# Redesigning a minibinder against an AhpC/TSA family protein

The target is an AhpC/TSA family protein from Catalinimonas alkaloidigena.

Target sequence: MHMLLFVLSWWWLSTTTPVSAHPPAAPAPRIIKFAELERVLQQQEDTLYVVNFWATWCGPCIKELPDFEAAARKYADQNVKFLLVSLDFANQFEKKVIPFVEKRKLSSEIVLLDEPDYNTWIDSVEPSWQGSIPATLIFNKKDDIRLFKEGMLQPGELETLIEQAL

Starting binder: MKLTKEEKEEREKERKRKFRQFEDFLENHLERRREVLENGDDDAEFLMDDEELEQFAKLFLKGL

The predicted pose of the binder on its target:
Amino acid sequence: MHMLLFVLSWWWLSTTTPVSAHPPAAPAPRIIKFAELERVLQQQEDTLYVVNFWATWCGPCIKELPDFEAAARKYADQNVKFLLVSLDFANQFEKKVIPFVEKRKLSSEIVLLDEPDYNTWIDSVEPSWQGSIPATLIFNKKDDIRLFKEGMLQPGELETLIEQAL
Amino acid sequence: MKLTKEEKEEREKERKRKFRQFEDFLENHLERRREVLENGDDDAEFLMDDEELEQFAKLFLKGL
Repeated sequence: MHMLLFVLSWWWLSTTTPVSAHPPAAPAPRIIKFAELERVLQQQEDTLYVVNFWATWCGPCIKELPDFEAAARKYADQNVKFLLVSLDFANQFEKKVIPFVEKRKLSSEIVLLDEPDYNTWIDSVEPSWQGSIPATLIFNKKDDIRLFKEGMLQPGELETLIEQAL
Repeated sequence: MKLTKEEKEEREKERKRKFRQFEDFLENHLERRREVLENGDDDAEFLMDDEELEQFAKLFLKGL
């Protein structure tokens, strides 16, 4: 009798909160090196990745962020994953990036890429990329889909590119 | 050591990319500053101060 009541008590506490726990609306932003980004770029999953390179100091990047957040919501029930890659310097992570993400209520996965020498890694992302931001990479490596745009996307352009790649 | 023709071209390509990255940084920063200070954008806390701007400029111009 005691063991059954104890099991039911723990079960109900677990079932009144999600089994996976109630995850935060978005993972907390974190700092990465290029090796971790490269693993994302090499994934062979049947998933469309939408990768946006931005920074808190980049006005055009910030103007287009709402389009990425809206697209993340629109495609939430499909195999589309969004990754917002900040190129802020690592010493700005705590005082600029984190507070900005919180103030704008960004819900996408966000990382800071701590690789301040752009020329050591940008060719591995896109050989034609000169390192200007904003920049957007859309890829599905399994289906051999790869699109890159250096510069701000026009209204509706992100959704058009995603629909073409699906 | 003497550089080959190919090595000189690669160094010039890298130098041009670094200068473009600095120009992009500066243009984006100035646009952001103008929007915040002149147009009443409430993001003033995210502007770079002079020390932060100097640190960023040094990193972009390293090796030029």

All structures and binding effects described here are predicted, and none are measured.

## R to E at position 32

Binder R32, on the first helix, packs against target W57, G59 and I62 and hydrogen-bonds to the T56 backbone, close to the like-charged R104. With glutamate, the design underperforms badly in silico. E32 only grazes G59, suggesting that nonpolar packing matters more here than relieving repulsion.

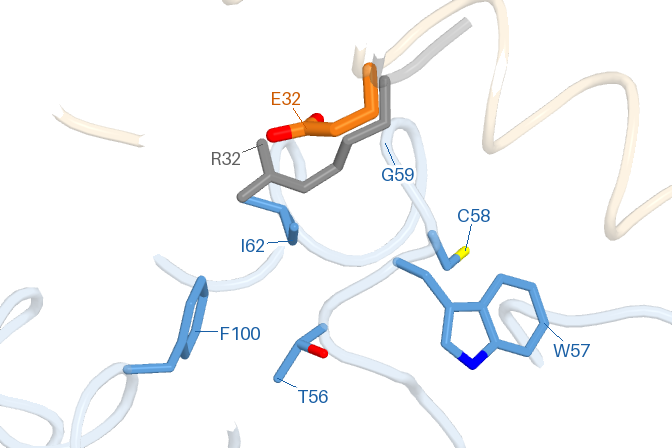
R to E at position 32 near target W57, G59 and I62, with the old side chain gray, the new one orange and target residues blue. Only one of the repeated predictions is pictured each time, with dashes for its possible hydrogen bonds; the description keeps to bonds found in a majority of the models.

## E to A at position 35, D to L at 42, F to I at 46

Binder E35 and D42 form salt bridges with target K63 and K103, respectively, while F46 rests against K96, P99, F100 and K103. This design heavily underperforms the start in silico. No reliable pose emerges; lost charges and lost aromatic packing could both contribute.

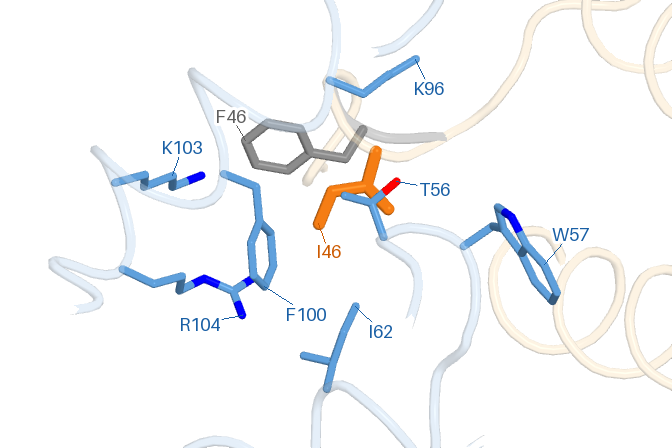
F to I at position 46, beside target K96, F100 and K103.

## R to H at position 17

Binder R17 lies against target N119 and I122 and pairs with D123. In silico, histidine underperforms. It hydrogen-bonds to target N119 and the W129 backbone, but is probably too short and too weakly charged to replace the salt bridge.

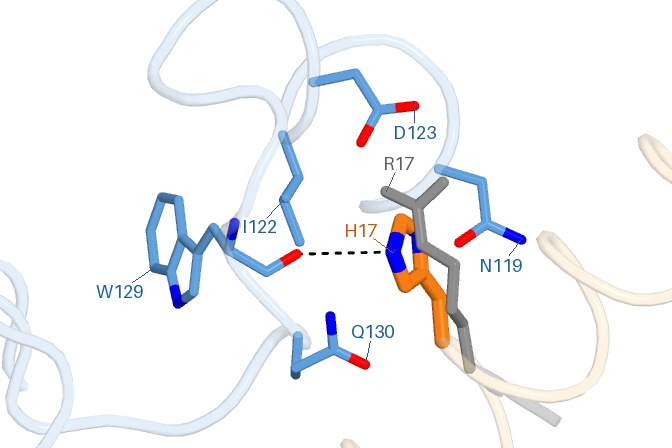
R to H at position 17, among target N119, D123 and W129.

## F to I at position 25, M to F at 48, E to V at 52

Binder F25 and M48 flank target W57, and E52 on the second helix bridges to target K95 and K96. The combination underperforms in silico. I25 still meets W57, F48 hardly does, and V52 trades the salt bridges for packing on target F89 and Q92. The effects cannot be separated.

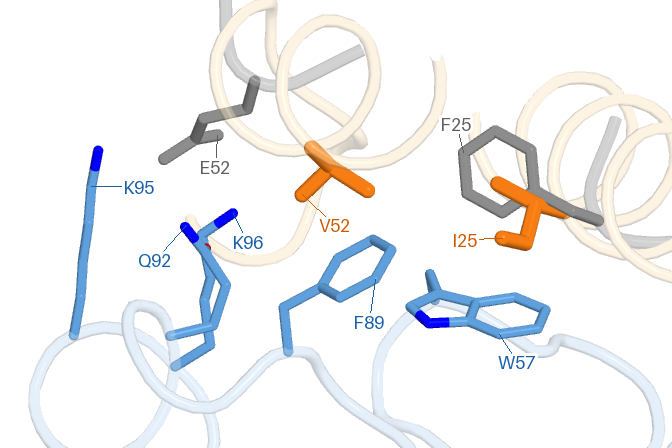
E to V at position 52 and F to I at 25, with target W57, K95 and K96.

## K to F at position 18, D to E at 42, F to M at 46

Binder K18 skims target D117 and N119, while loop residues D42 and F46 engage target K103, with F46 also against F100. In silico this design matches the running best and is not kept. The pose shifts: F18 stays peripheral, E42 pairs with target R104, and M46 packs against target T56, K96 and F100. Retaining an acid and a hydrophobe may let the loop adapt.

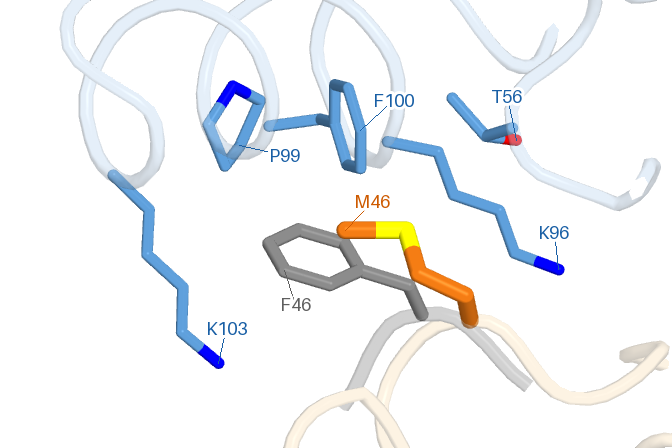
F to M at position 46, near target T56, K96 and F100.

## N to Q at position 28, E to Y at 31, F to W at 56

Binder N28 touches target W57, C58 and P60 and hydrogen-bonds to the I133 backbone. Binder E31 meets target P60 and K63, and F56 meets target W57, F89 and Q92. Together the substitutions underperform in silico. Q28 keeps its contacts, W56 loses Q92, and Y31 gives up the K63 salt bridge, a plausible but unisolated cost.

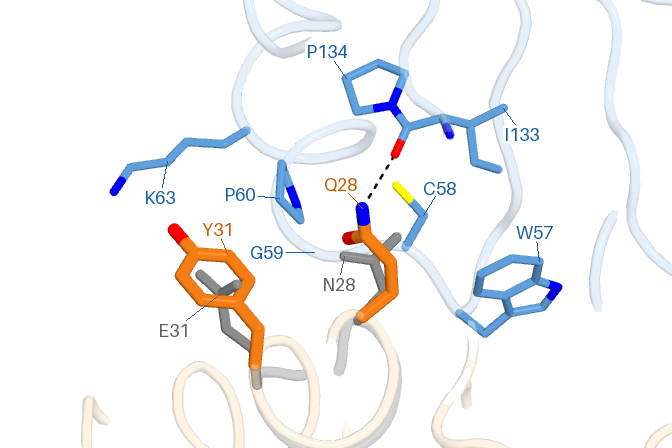
N to Q at position 28 and E to Y at 31, with target P60, K63 and I133.

## R to A at position 32, E to F at 35, E to L at 45

Binder R32 covers target W57, G59 and I62, while E35 and E45 pair with target K63 and K103, respectively. The design underperforms by a wide margin in silico and finds no dependable pose. Lost packing and lost charge pairing may compound each other.

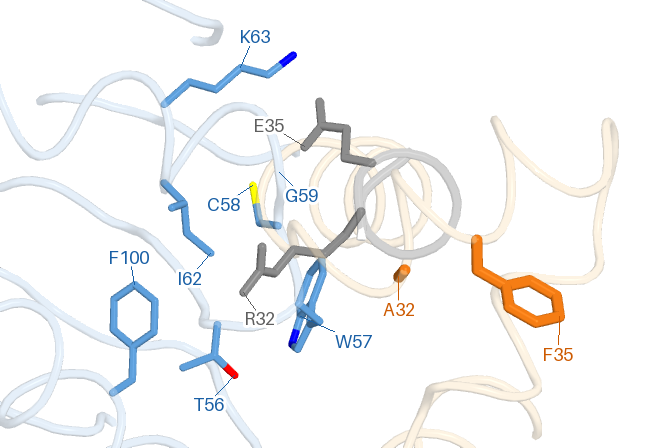
R to A at position 32 and E to F at 35, overlaid on the earlier pose near target W57, I62 and K63.

## E to K at position 52

Binder E52 pairs with target K95 and K96. Reversing its charge yields a design that severely underperforms in silico. Its placement is uncertain, but a lysine facing these lysines would likely turn attraction into repulsion.

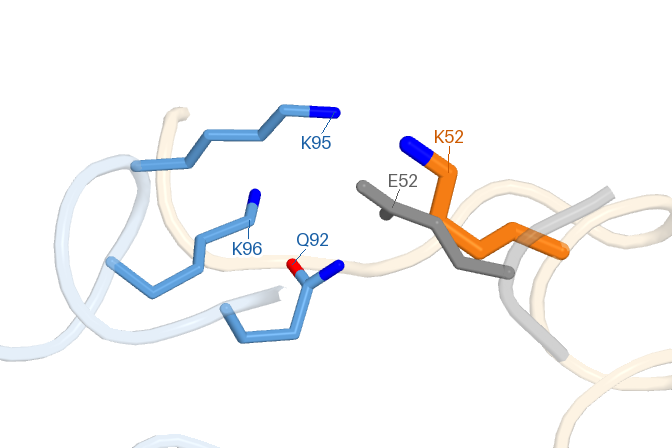
E to K at position 52, by target K95 and K96.

## M to H at position 48

Binder M48 reaches from the loop to target W57. The histidine design underperforms in silico. H48 touches target W57, Q92 and K96, but neighboring binder L47 loses its backbone hydrogen bond to K96. A rigid ring may fit this loop less readily than flexible methionine.

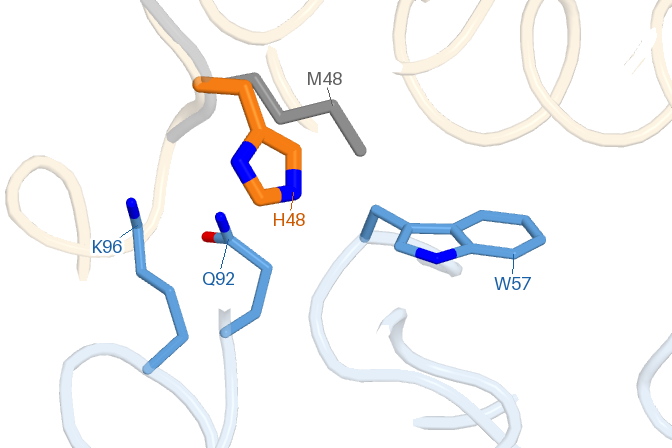
M to H at position 48, with target W57, Q92 and K96.

## K to Y at position 13

Binder K13, on the first helix, has no persistent target contact. Tyrosine outperforms it in silico, and this design becomes the running best. Y13 only brushes target Q130, while binder R17 gains packing on Q130 and R32 on target C58. These modest changes do not fully explain the gain.

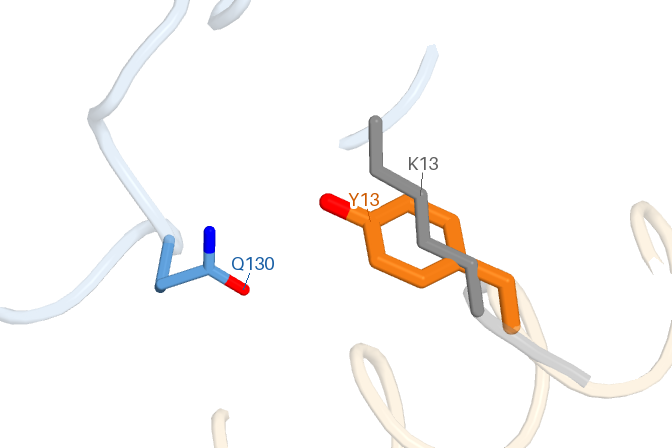
K to Y at position 13, near target Q130.

## F to N at position 56

In the running best, binder F56 leans on target F89 and Q92. The asparagine design outperforms it in silico and is carried forward. N56 retains F89, binder F60 now reaches target W57, and Y13 hydrogen-bonds to target Q130. A smaller side chain may let the second helix settle more closely.

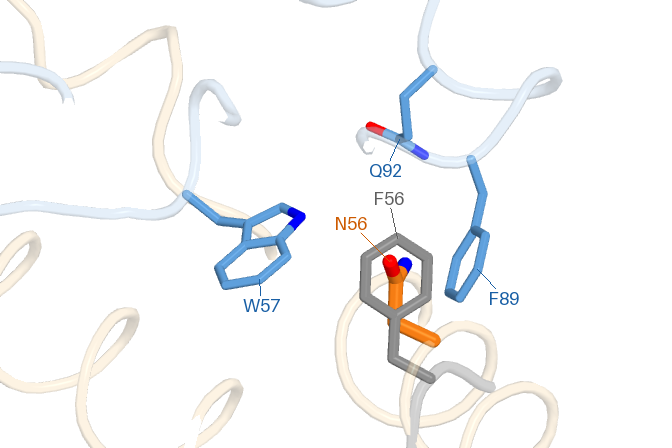
F to N at position 56, with target W57, F89 and Q92.

## N to A at position 56

Binder N56 sits against target F89. Alanine performs about equally in silico, so asparagine stays. A56 also touches F89, suggesting that small size counts for more here than the amide.

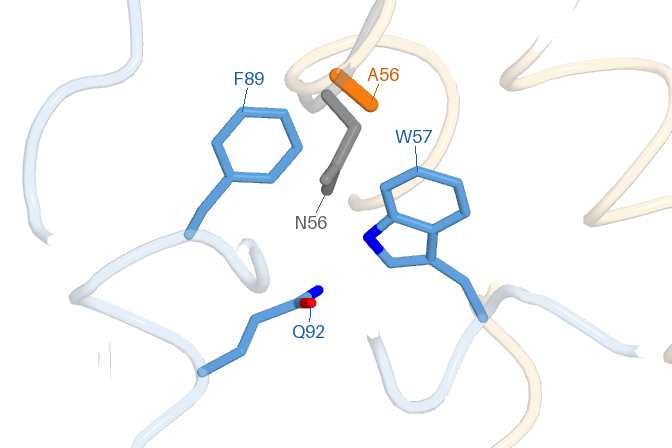
N to A at position 56, with target W57, F89 and Q92.

## R to F at position 32, L to G at 47, M to S at 48

Binder R32 and M48 both touch target W57, and the L47 backbone hydrogen-bonds to target K96. In silico the design greatly underperforms the running best, with no trustworthy pose. Phenylalanine may crowd the site, or glycine and serine may loosen the loop.

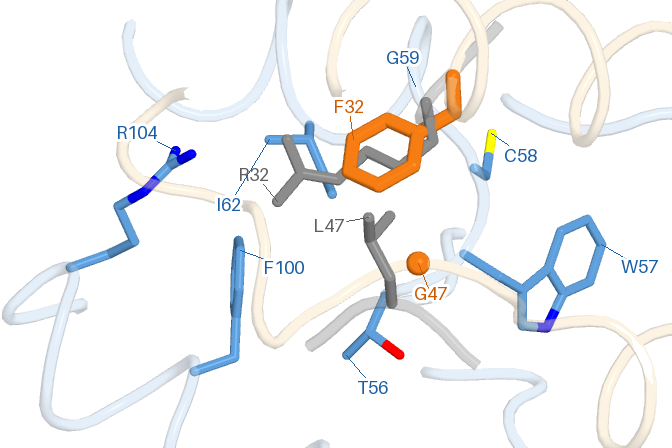
R to F at position 32 and L to G at 47, with target W57, I62 and F100.

## R to L at position 32, E to D at 35, N to A at 56

Binder R32 packs on target W57, G59 and I62 near R104, E35 pairs with target K63, and N56 touches target F89. This design outperforms in silico and becomes the running best, carrying Y13 with it. L32 packs on W57 and G59 without a charge to repel R104, D35 keeps the salt bridge, and A56 keeps F89. Alanine alone made little difference, so the gain probably involves L32, D35 or both.

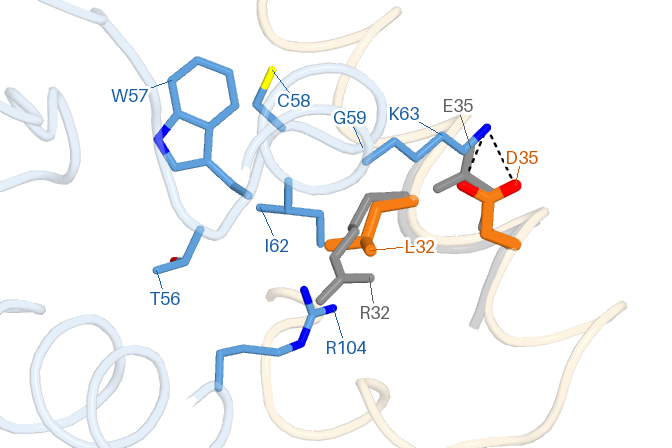
R to L at position 32 and E to D at 35, with target W57, K63 and R104.

## F to T at position 25

Binder F25 lies against target W57. Threonine underperforms in silico. It still touches W57, but binder H29 loses both its packing and its hydrogen bond there. The phenyl ring may help seat the helix against the tryptophan.

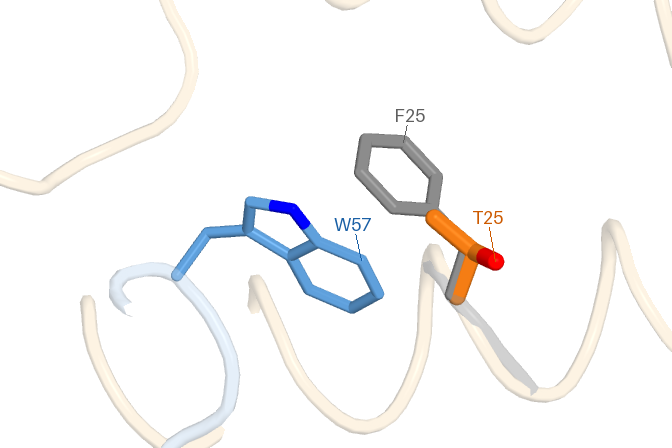
F to T at position 25, beside target W57.

## E to D at position 14, Q to M at 21, H to A at 29

Binder E14 makes a backbone hydrogen bond with target N119. Binder Q21 touches target Y118 and hydrogen-bonds to N119 and the Q130 backbone, while H29 packs and hydrogen-bonds at target W57. In silico, the design underperforms sharply. D14 keeps its bond, M21 offers only packing, and A29 makes just a backbone link to W57. The lost side-chain hydrogen bonds may share the blame.

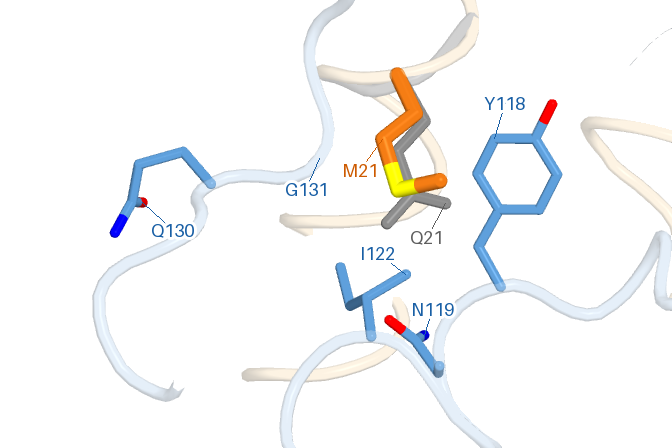
Q to M at position 21, among target Y118, N119 and Q130.

## K to I at position 18, E to D at 31, E to A at 52

Binder K18 is marginal, near target D117 and N119, whereas E31 pairs with target K63 and E52 with target K95 and K96. The result strongly underperforms in silico, leaving the pose unresolved. Removing the acid at 52 is a suspect, though the other substitutions may contribute.

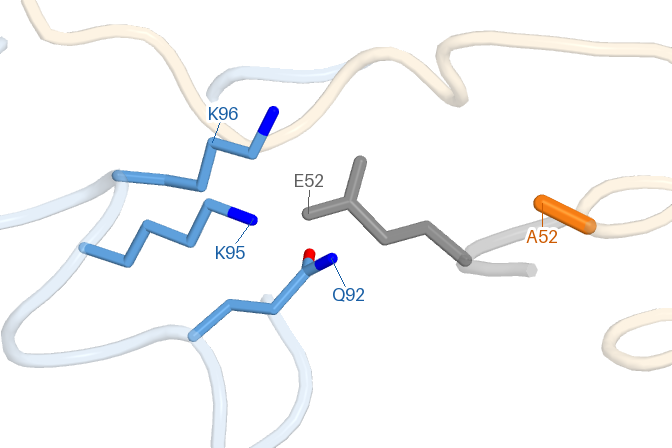
E to A at position 52, overlaid on the earlier pose near target K95 and K96.

## F to H at position 25, D to Y at 35, D to E at 43

Binder F25 touches target W57, while D35 and D43 pair with target K63 and R104, respectively. This design markedly underperforms in silico. H25 meets target W57 and Y118, and E43 keeps its salt bridge, but Y35 has no lasting partner and binder H29 leaves W57. Either loss could matter.

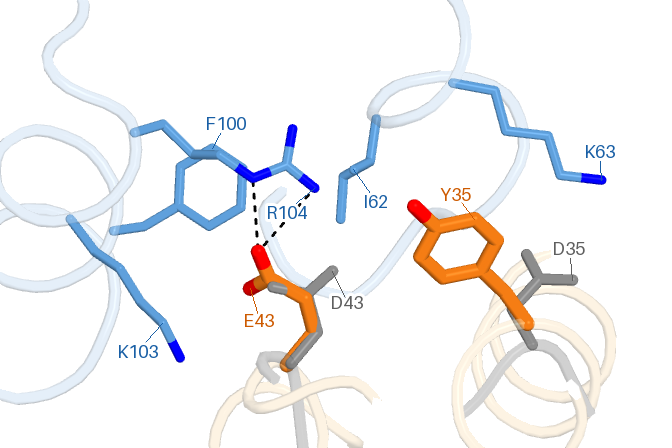
D to E at position 43 and D to Y at 35, with target K63 and R104.

## What the target wants

The overall best carries K to Y at position 13, R to L at 32, E to D at 35 and F to A at 56. It far outperforms the start in silico, with a confidently predicted interface.

Final binder: MKLTKEEKEEREYERKRKFRQFEDFLENHLELRRDVLENGDDDAEFLMDDEELEQAAKLFLKGL

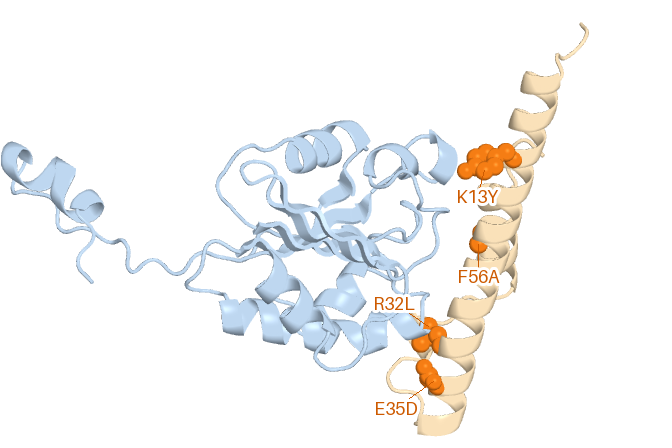
The final complex, with the target pale blue, the binder pale orange and side chains that differ from the start as orange spheres.

The predictions favor surrounding target W57 with binder F25, H29, L32, M48 and F60, and placing a small residue at 56 against target F89. Binder F46 covers the patch around target F100, where methionine may also serve. Along the first helix, they favor Y13 near target Q130, R17 reaching target D123, and the amides Q21 and N28 bonding to the target backbone.

The target's basic residues appear to want acids: binder 31 and 35 for K63, 43 for R104, 45 for K103, and 52 for K95 and K96. Much of this evidence comes from combined substitutions. Single substitutions argue against glutamate at 32, lysine at 52, histidine at 17 or 48, threonine at 25, and keeping the bulky phenylalanine at 56.